# Minibinder variants against bacterial ribosomal protein bS18

Target, small ribosomal subunit protein bS18: MKLKMSSRLLKKKARRTAQTQKRNCKFCSSEQVRESLDYKNVNLLKGFITERGKILPARISGTCAKHQRVLSTEIKNARIMALLPFTSGQLA

Starting design, a 94-residue minibinder: GYERKIKRIVKRLKKSKDGKKEARELLEIAKKIEKTKSFEDLIALGIALYFIAEKYGAKKLIKYANEKGPELDEEPSAAEIAEVHIKLLEIFLQ

In silico complex, binder last:
Amino acid sequence: MKLKMSSRLLKKKARRTAQTQKRNCKFCSSEQVRESLDYKNVNLLKGFITERGKILPARISGTCAKHQRVLSTEIKNARIMALLPFTSGQLA
Amino acid sequence: GYERKIKRIVKRLKKSKDGKKEARELLEIAKKIEKTKSFEDLIALGIALYFIAEKYGAKKLIKYANEKGPELDEEPSAAEIAEVHIKLLEIFLQ
């Protein structure tokens, strides 16, 4: 790596990023949204996939790591049940 | 493919009281799709599973799907999807 940061700077940057992501996480910010996170709620889940059907990275959606894991599970369940598309490359 | 056959079974599900006969037929089809690896057939089977879950309140089926989700790749193979469909049908038939 071309640049080494001190341990203190790395910890400070990590804390700020985590606090910002938690504040921006729609599921941390709202119990109603969190409780609506379900594979059948296609309108909600569509907000977290690209037009090609890929799951948006957490850094793009602002979703925290905990809720990103749950979100990914619900999207994959929706794909299994044909409520959401698989990615374009898999449909040939 | 099996798409038309699966759609006919789903029509029968609309009038089926417990859906067990239809689910057994779908299970045998799922095992064949696992070998042919047709995504079009998998989509039709997914629709059938959604219908079963909604009509019969198949909570054990949904619980398994929730537990399996973290194990799936972002772009699962047709075989991986078919394996999940087979297991979901087996759970429903218990």
């Amino acid at each position: 790596m071309k640049l080494k940061m001190s341990s203190r700077l790395l910890k400070k940057k990590a804390r700020r990023t985590a606090q910002t992501q938690k504040r921006n996480c729609k599921f941390c910010s709202s119990e109603q949204v969190r409780e609506s996170l379900d594979y059948k709620n296609v309108n909600l889940l569509k907000g977290f996939i690209t037009e090609r059907g890929k799951i948006l990275p957490a850094r793009i959606s602002g979703t925290c790591a905990k809720h990103q894991r749950v979100l990914s599970t619900e999207i994959k369940n929706a794909r299994i049940m044909a409520l959401l598309p698989f990615t374009s490359g898999q449909l040939a | 493919g099996y798409e038309r056959k699966i759609k006919r079974i789903v029509k029968r599900l609309k009038k089926s009281k417990d859906g067990k006969k239809e689910a057994r037929e779908l299970l045998e089809i799922a095992k064949k799709i696992e070998k042919t690896k047709s995504f079009e057939d998998l989509i039709a089977l997914g629709i059938a599973l959604y219908f079963i879950a909604e009509k019969y309140g198949a909570k054990k089926l949904i619980k398994y799907a929730n537990e399996k989700g973290p194990e799936l790749d972002e772009e699962p193979s047709a075989a991986e999807i078919a394996e999940v469909h087979i297991k979901l049908l087996e759970i429903f038939l218990q």

The site centred on a target helix bearing K76, N77, R79, I80 and M81, flanked by Y39 and K40 in one region and by I55, F86, T87 and Q90 in another. The binder met it with helix 3 (F39, L49, Y50, E54), helix 4 (I62, N66), the following loop (L72, E74, E75, P76) and helix 5 (I81, V84, H85). All structures here were modelled, and all binding outcomes were predicted from them rather than measured.

Each design was made from the best one so far, called the working design. Edits always refer to binder residues.

## Y50P + I81A

Per the model, Y50P + I81A moved binding downward from the starting design. Y50 had rested against target Y39, K40, M81 and L83, and I81 against target F86. The variant could not be placed reliably. Both edits removed contact surface, and proline may also have distorted helix 3, but their effects could not be separated.

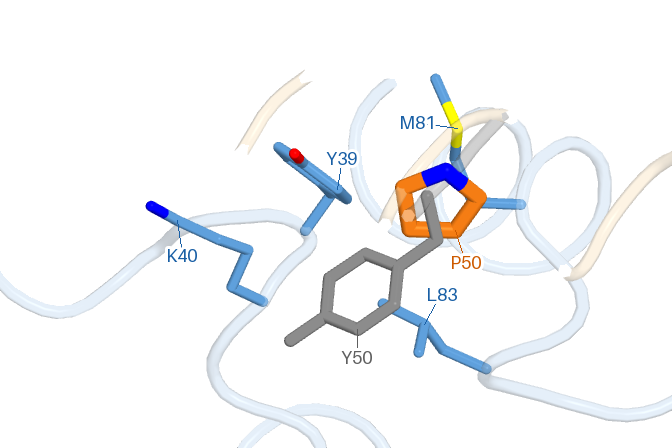
Y50P overlaid on the earlier pose, with the old side chain gray, the new one orange, and target Y39, K40, M81 and L83 blue. Dashes in these pictures mark polar contacts in a single prediction; the description keeps to bonds found in a majority of the models.

## V84E

The V84E design was predicted to bind less avidly than the working design. Valine had made a hydrophobic contact with target I80, and the glutamate version gave no dependable complex. Burying a charge against isoleucine was probably unfavourable.

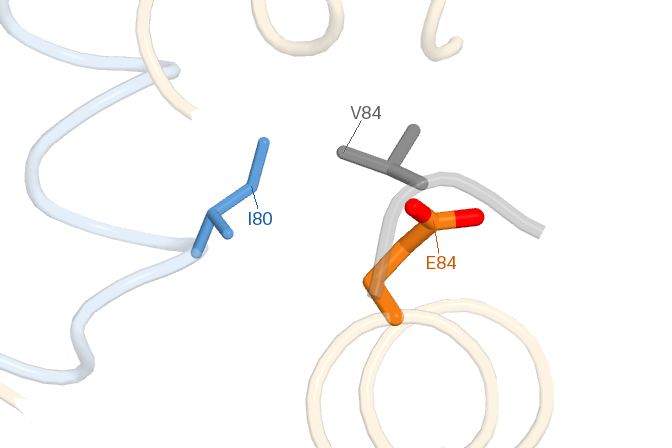
V84E beside target I80.

## A65K

A65K was expected to lose affinity. The helix 4 alanine had only grazed target N77, and with lysine the binding geometry became uncertain. A long, charged side chain may have been ill suited to a position near hydrophobic target I80.

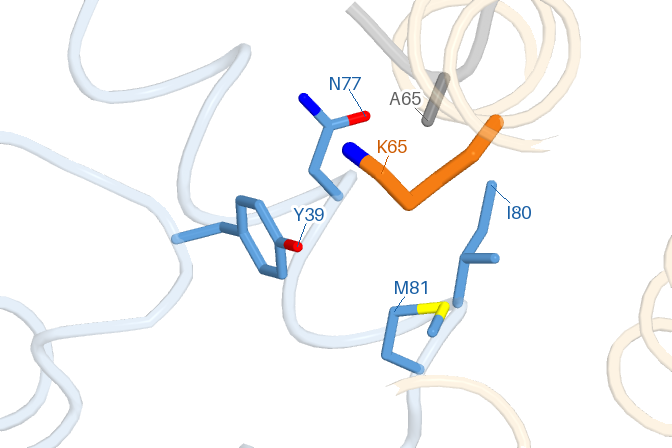
A65K with target Y39, N77, I80 and M81.

## G46L

Modelled binding fell after G46L. The glycine had made marginal contact with target I80, M81 and A82, and no trustworthy arrangement emerged with leucine. Having no side chain here probably let helix 3 approach the target closely.

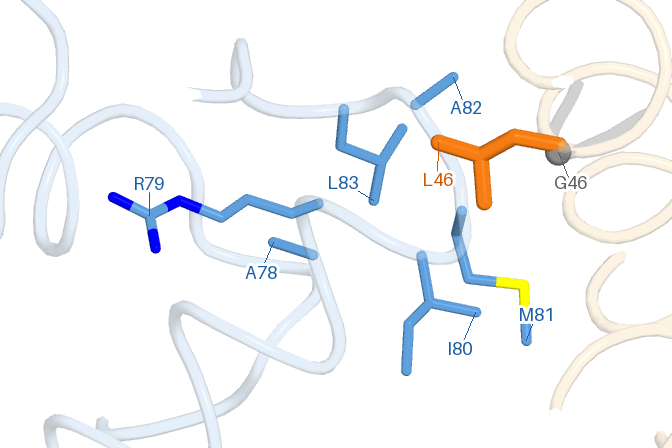
G46L overlaid on the earlier pose, facing target A78 through L83.

## I43L

The I43L design was likely, by the model, to bind less avidly than the working design. Isoleucine had just brushed target A82, and the variant's placement was unresolved. That faint contact did not explain the cost of so conservative an edit.

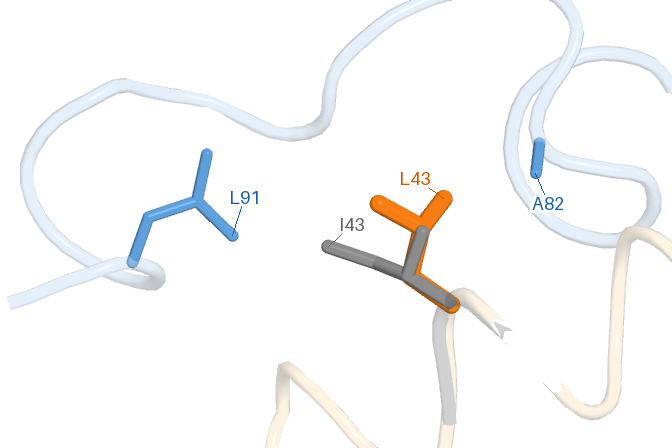
I43L overlaid on the earlier pose, with target A82 and L91.

## L72D

L72D was predicted to lose affinity. This loop leucine had leaned on target I80 and made a backbone hydrogen bond to target K76. With aspartate the model settled on no clear complex, perhaps because a charge had replaced the nonpolar cover over I80.

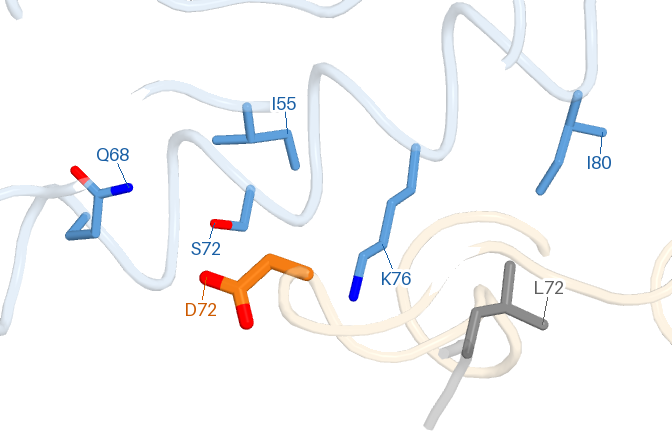
L72D overlaid on the earlier pose, near target I55, K76 and I80.

## I47R

Per the model, binding moved upward after I47R, and this became the working design. Both side chains only skimmed target M81 and A82 from helix 3, so the contacts did not account for the gain.

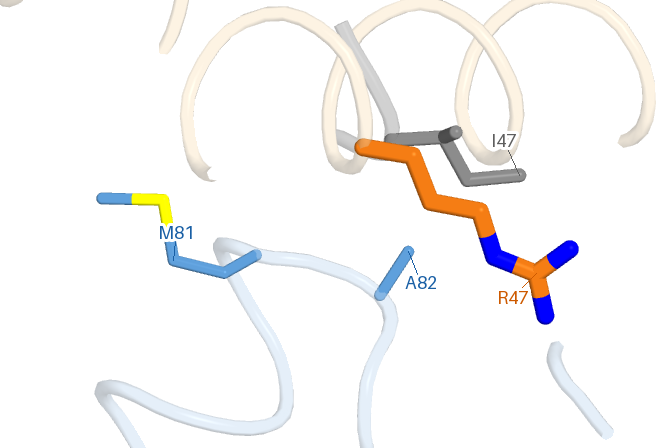
I47R beside target M81 and A82.

## I81A

The I81A design was predicted to bind far less avidly than the working design, which now carried I47R. Isoleucine had lain against target F86, and the alanine version could not be positioned with confidence. A methyl group was probably too small to reach that ring from helix 5.

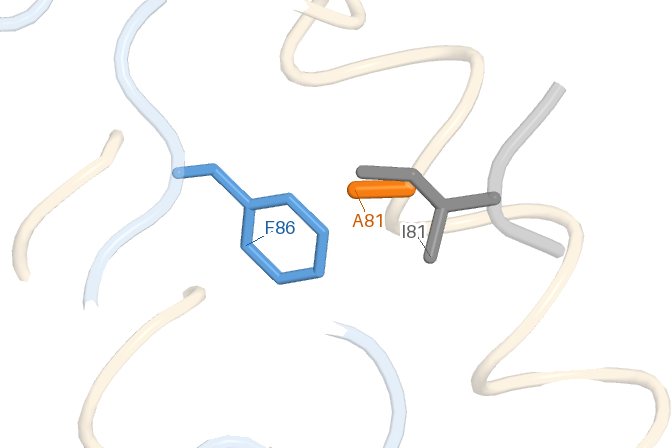
I81A opposite target F86.

## I81Y

I81Y was expected to gain affinity and was carried forward with I47R. Tyrosine kept the contact with target F86 and added one with target I80, while binder L42 and I43 also came to rest against F86. Read alongside the alanine result, this suggested that a larger side chain filled this hydrophobic region better.

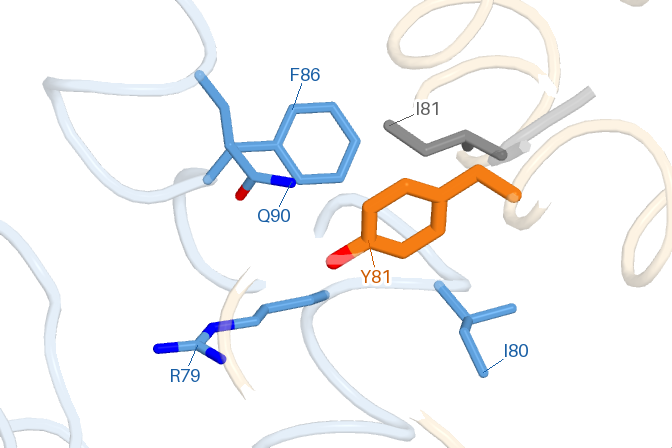
I81Y among target R79, I80, F86 and Q90.

## L72V

Computed binding declined after L72V. In the working design, leucine had made a backbone hydrogen bond to target K76. Valine made one to target R79 instead and nestled against target I55, S72 and I75.

Elsewhere, binder E54 gained a hydrogen bond to target Y39, binder A65 met target I80, and binder N66 traded its hydrogen bond with target N77 for a backbone one with K76. Binder E74 lost its hold on target I55. The losses may have outweighed the new contacts, and leucine was retained.

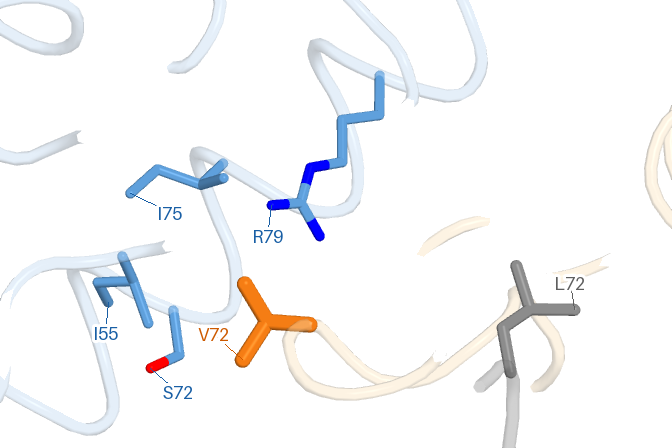
L72V with the old binder overlaid on the new pose, near target I55, S72, I75 and R79.

## F39R + E74K

The F39R + E74K design was predicted to bind far less avidly than the working design. F39 had sat against target F86 and Q90. Binder E74 had formed a salt bridge and a backbone hydrogen bond with target R79, and had both touched target I55 and hydrogen-bonded to its backbone. No reliable complex was obtained. Added positive charge near a basic surface was a plausible cause, though this design isolated neither edit.

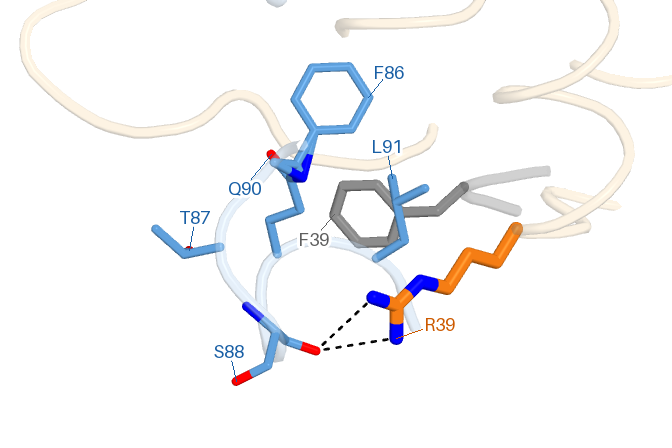
F39R with target F86, T87, Q90 and L91.

## Y50V + A65T

Y50V + A65T was expected to lose a great deal of affinity. Y50 had spanned target Y39, K40, M81 and L83, whereas A65 had scarcely reached target N77. The variant's binding mode was uncertain. Valine offers much less surface than tyrosine, and both new residues are β-branched, which helices tend to disfavour, so either edit could have contributed.

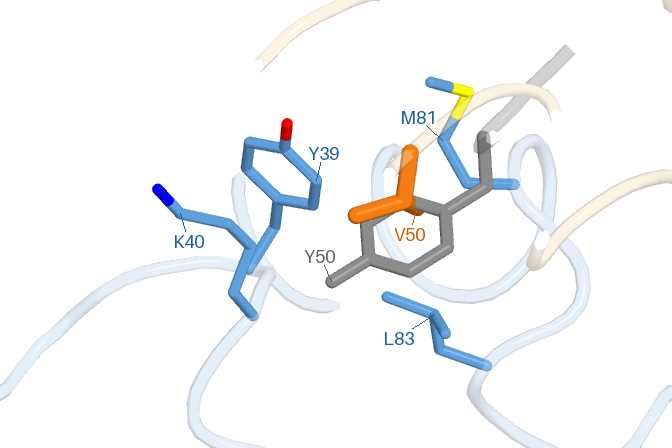
Y50V facing target Y39, K40, M81 and L83.

## I62F

In the model, I62F lowered binding. Phenylalanine preserved isoleucine's contact with target Y39 and also reached target M81, while binder Y81 picked up target R79. These added contacts did not explain the decline.

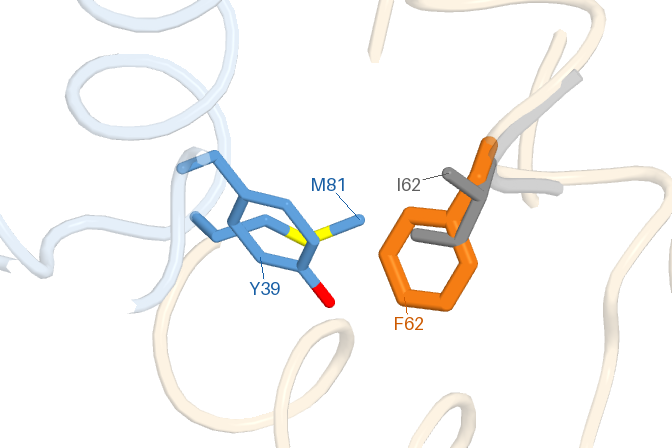
I62F beside target Y39 and M81.

## E74K

With E74K alone, the design was predicted to bind far less avidly than the working design. Glutamate had engaged target I55 and R79, but lysine found no stable partner. The hydrogen bonds from binder L72 to target K76 and from binder E75 to target T87 also disappeared. The acid therefore appeared to anchor the surrounding loop, whereas lysine was probably repelled by R79.

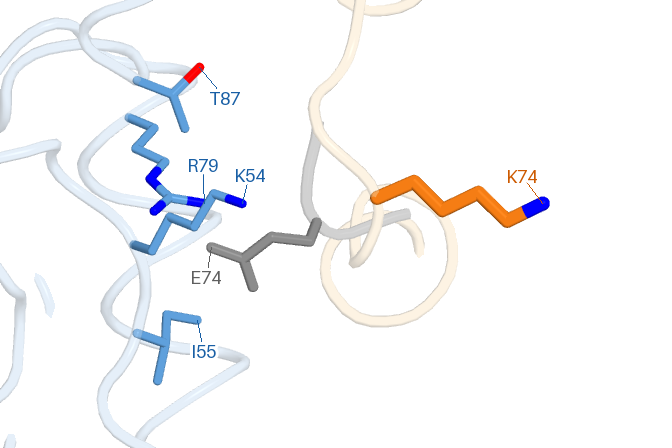
E74K near target K54, I55, R79 and T87.

## N66S + E74Y

N66S + E74Y was expected to cut affinity sharply. N66 had hydrogen-bonded to target N77, and binder E74 had held target I55 and R79. The new contacts could not be assigned with any certainty. Tyrosine cannot supply the salt bridge, which would fit the E74K result, but the shorter serine may have shared the blame.

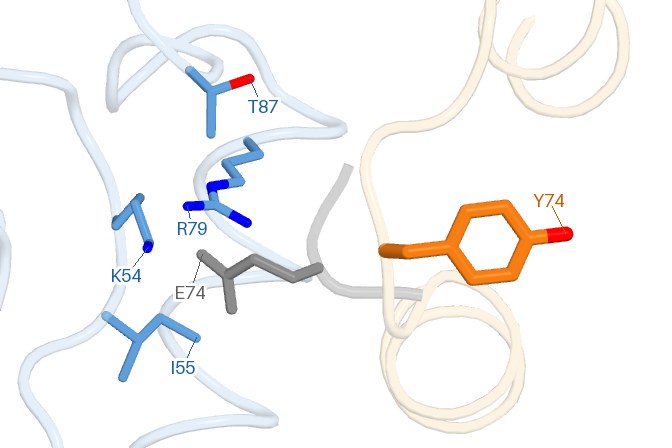
E74Y near target K54, I55, R79 and T87.

## A65L + N66R

Per the model, binding rose greatly after A65L + N66R, and both edits were kept. Where alanine had hardly met target N77, leucine pressed against both N77 and I80. Arginine gave up asparagine's hydrogen bond to N77 and formed salt bridges with target D38 and target E74. Helix 4 thus gained nonpolar contact and charge pairing together, and the share due to each remained unknown.

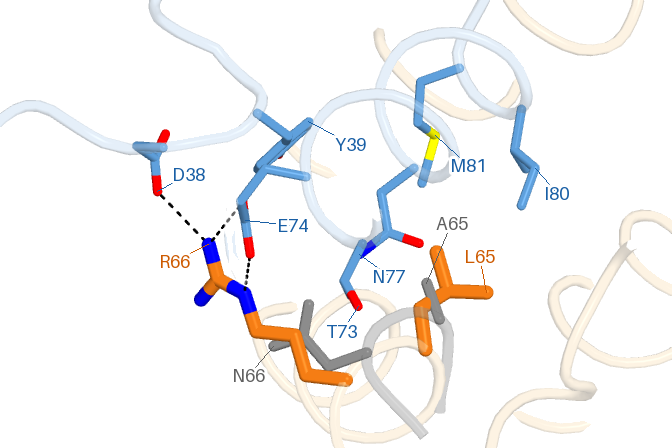
A65L + N66R with target D38, E74, N77 and I80.

## I47R + A65L + N66R + I81Y

The best design overall carried these four edits and was predicted to bind far better than the starting design, with a confidently modelled interface.

Final sequence: GYERKIKRIVKRLKKSKDGKKEARELLEIAKKIEKTKSFEDLIALGRALYFIAEKYGAKKLIKYLREKGPELDEEPSAAEYAEVHIKLLEIFLQ

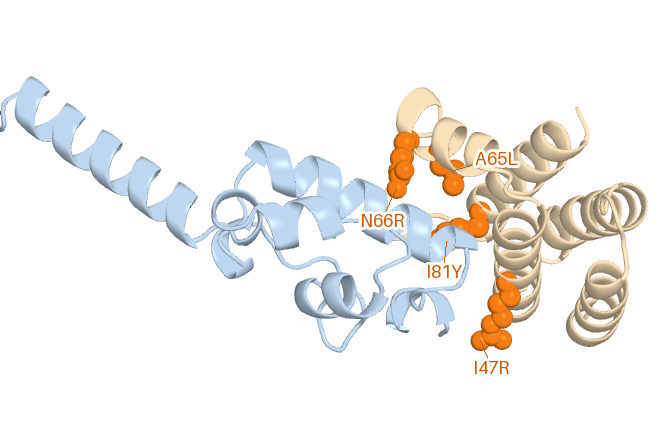
The final complex, with the target pale blue, the binder pale orange and the side chains changed from the start as orange spheres.

## What bS18 wants from a binder

The predictions favoured hydrophobic cover over target I80, M81 and F86. On the binder, that meant a large aromatic at 81, valine over glutamate at 84, and leucine at 65, tested only together with R66. Binder F39 lay against target F86, and binder Y50 against target Y39 and M81. Designs retaining these aromatics fared better, although each was replaced only in paired edits.

Around that core, the predictions favoured matching local charge. Binder E74 supplied an acid for target R79, and binder R66 a base for target D38 and E74. In the final model, binder E54 and E75 also paired with target K40 and K54, respectively.

The predictions argued against reversing the charge at binder position 74, shrinking 81, and placing lysine at 65 or an acid at 72 or 84. They also preferred glycine to leucine at 46 and isoleucine to leucine at 43. Extra contacts alone were a poor guide, since I62F and L72V both made new ones while lowering predicted binding.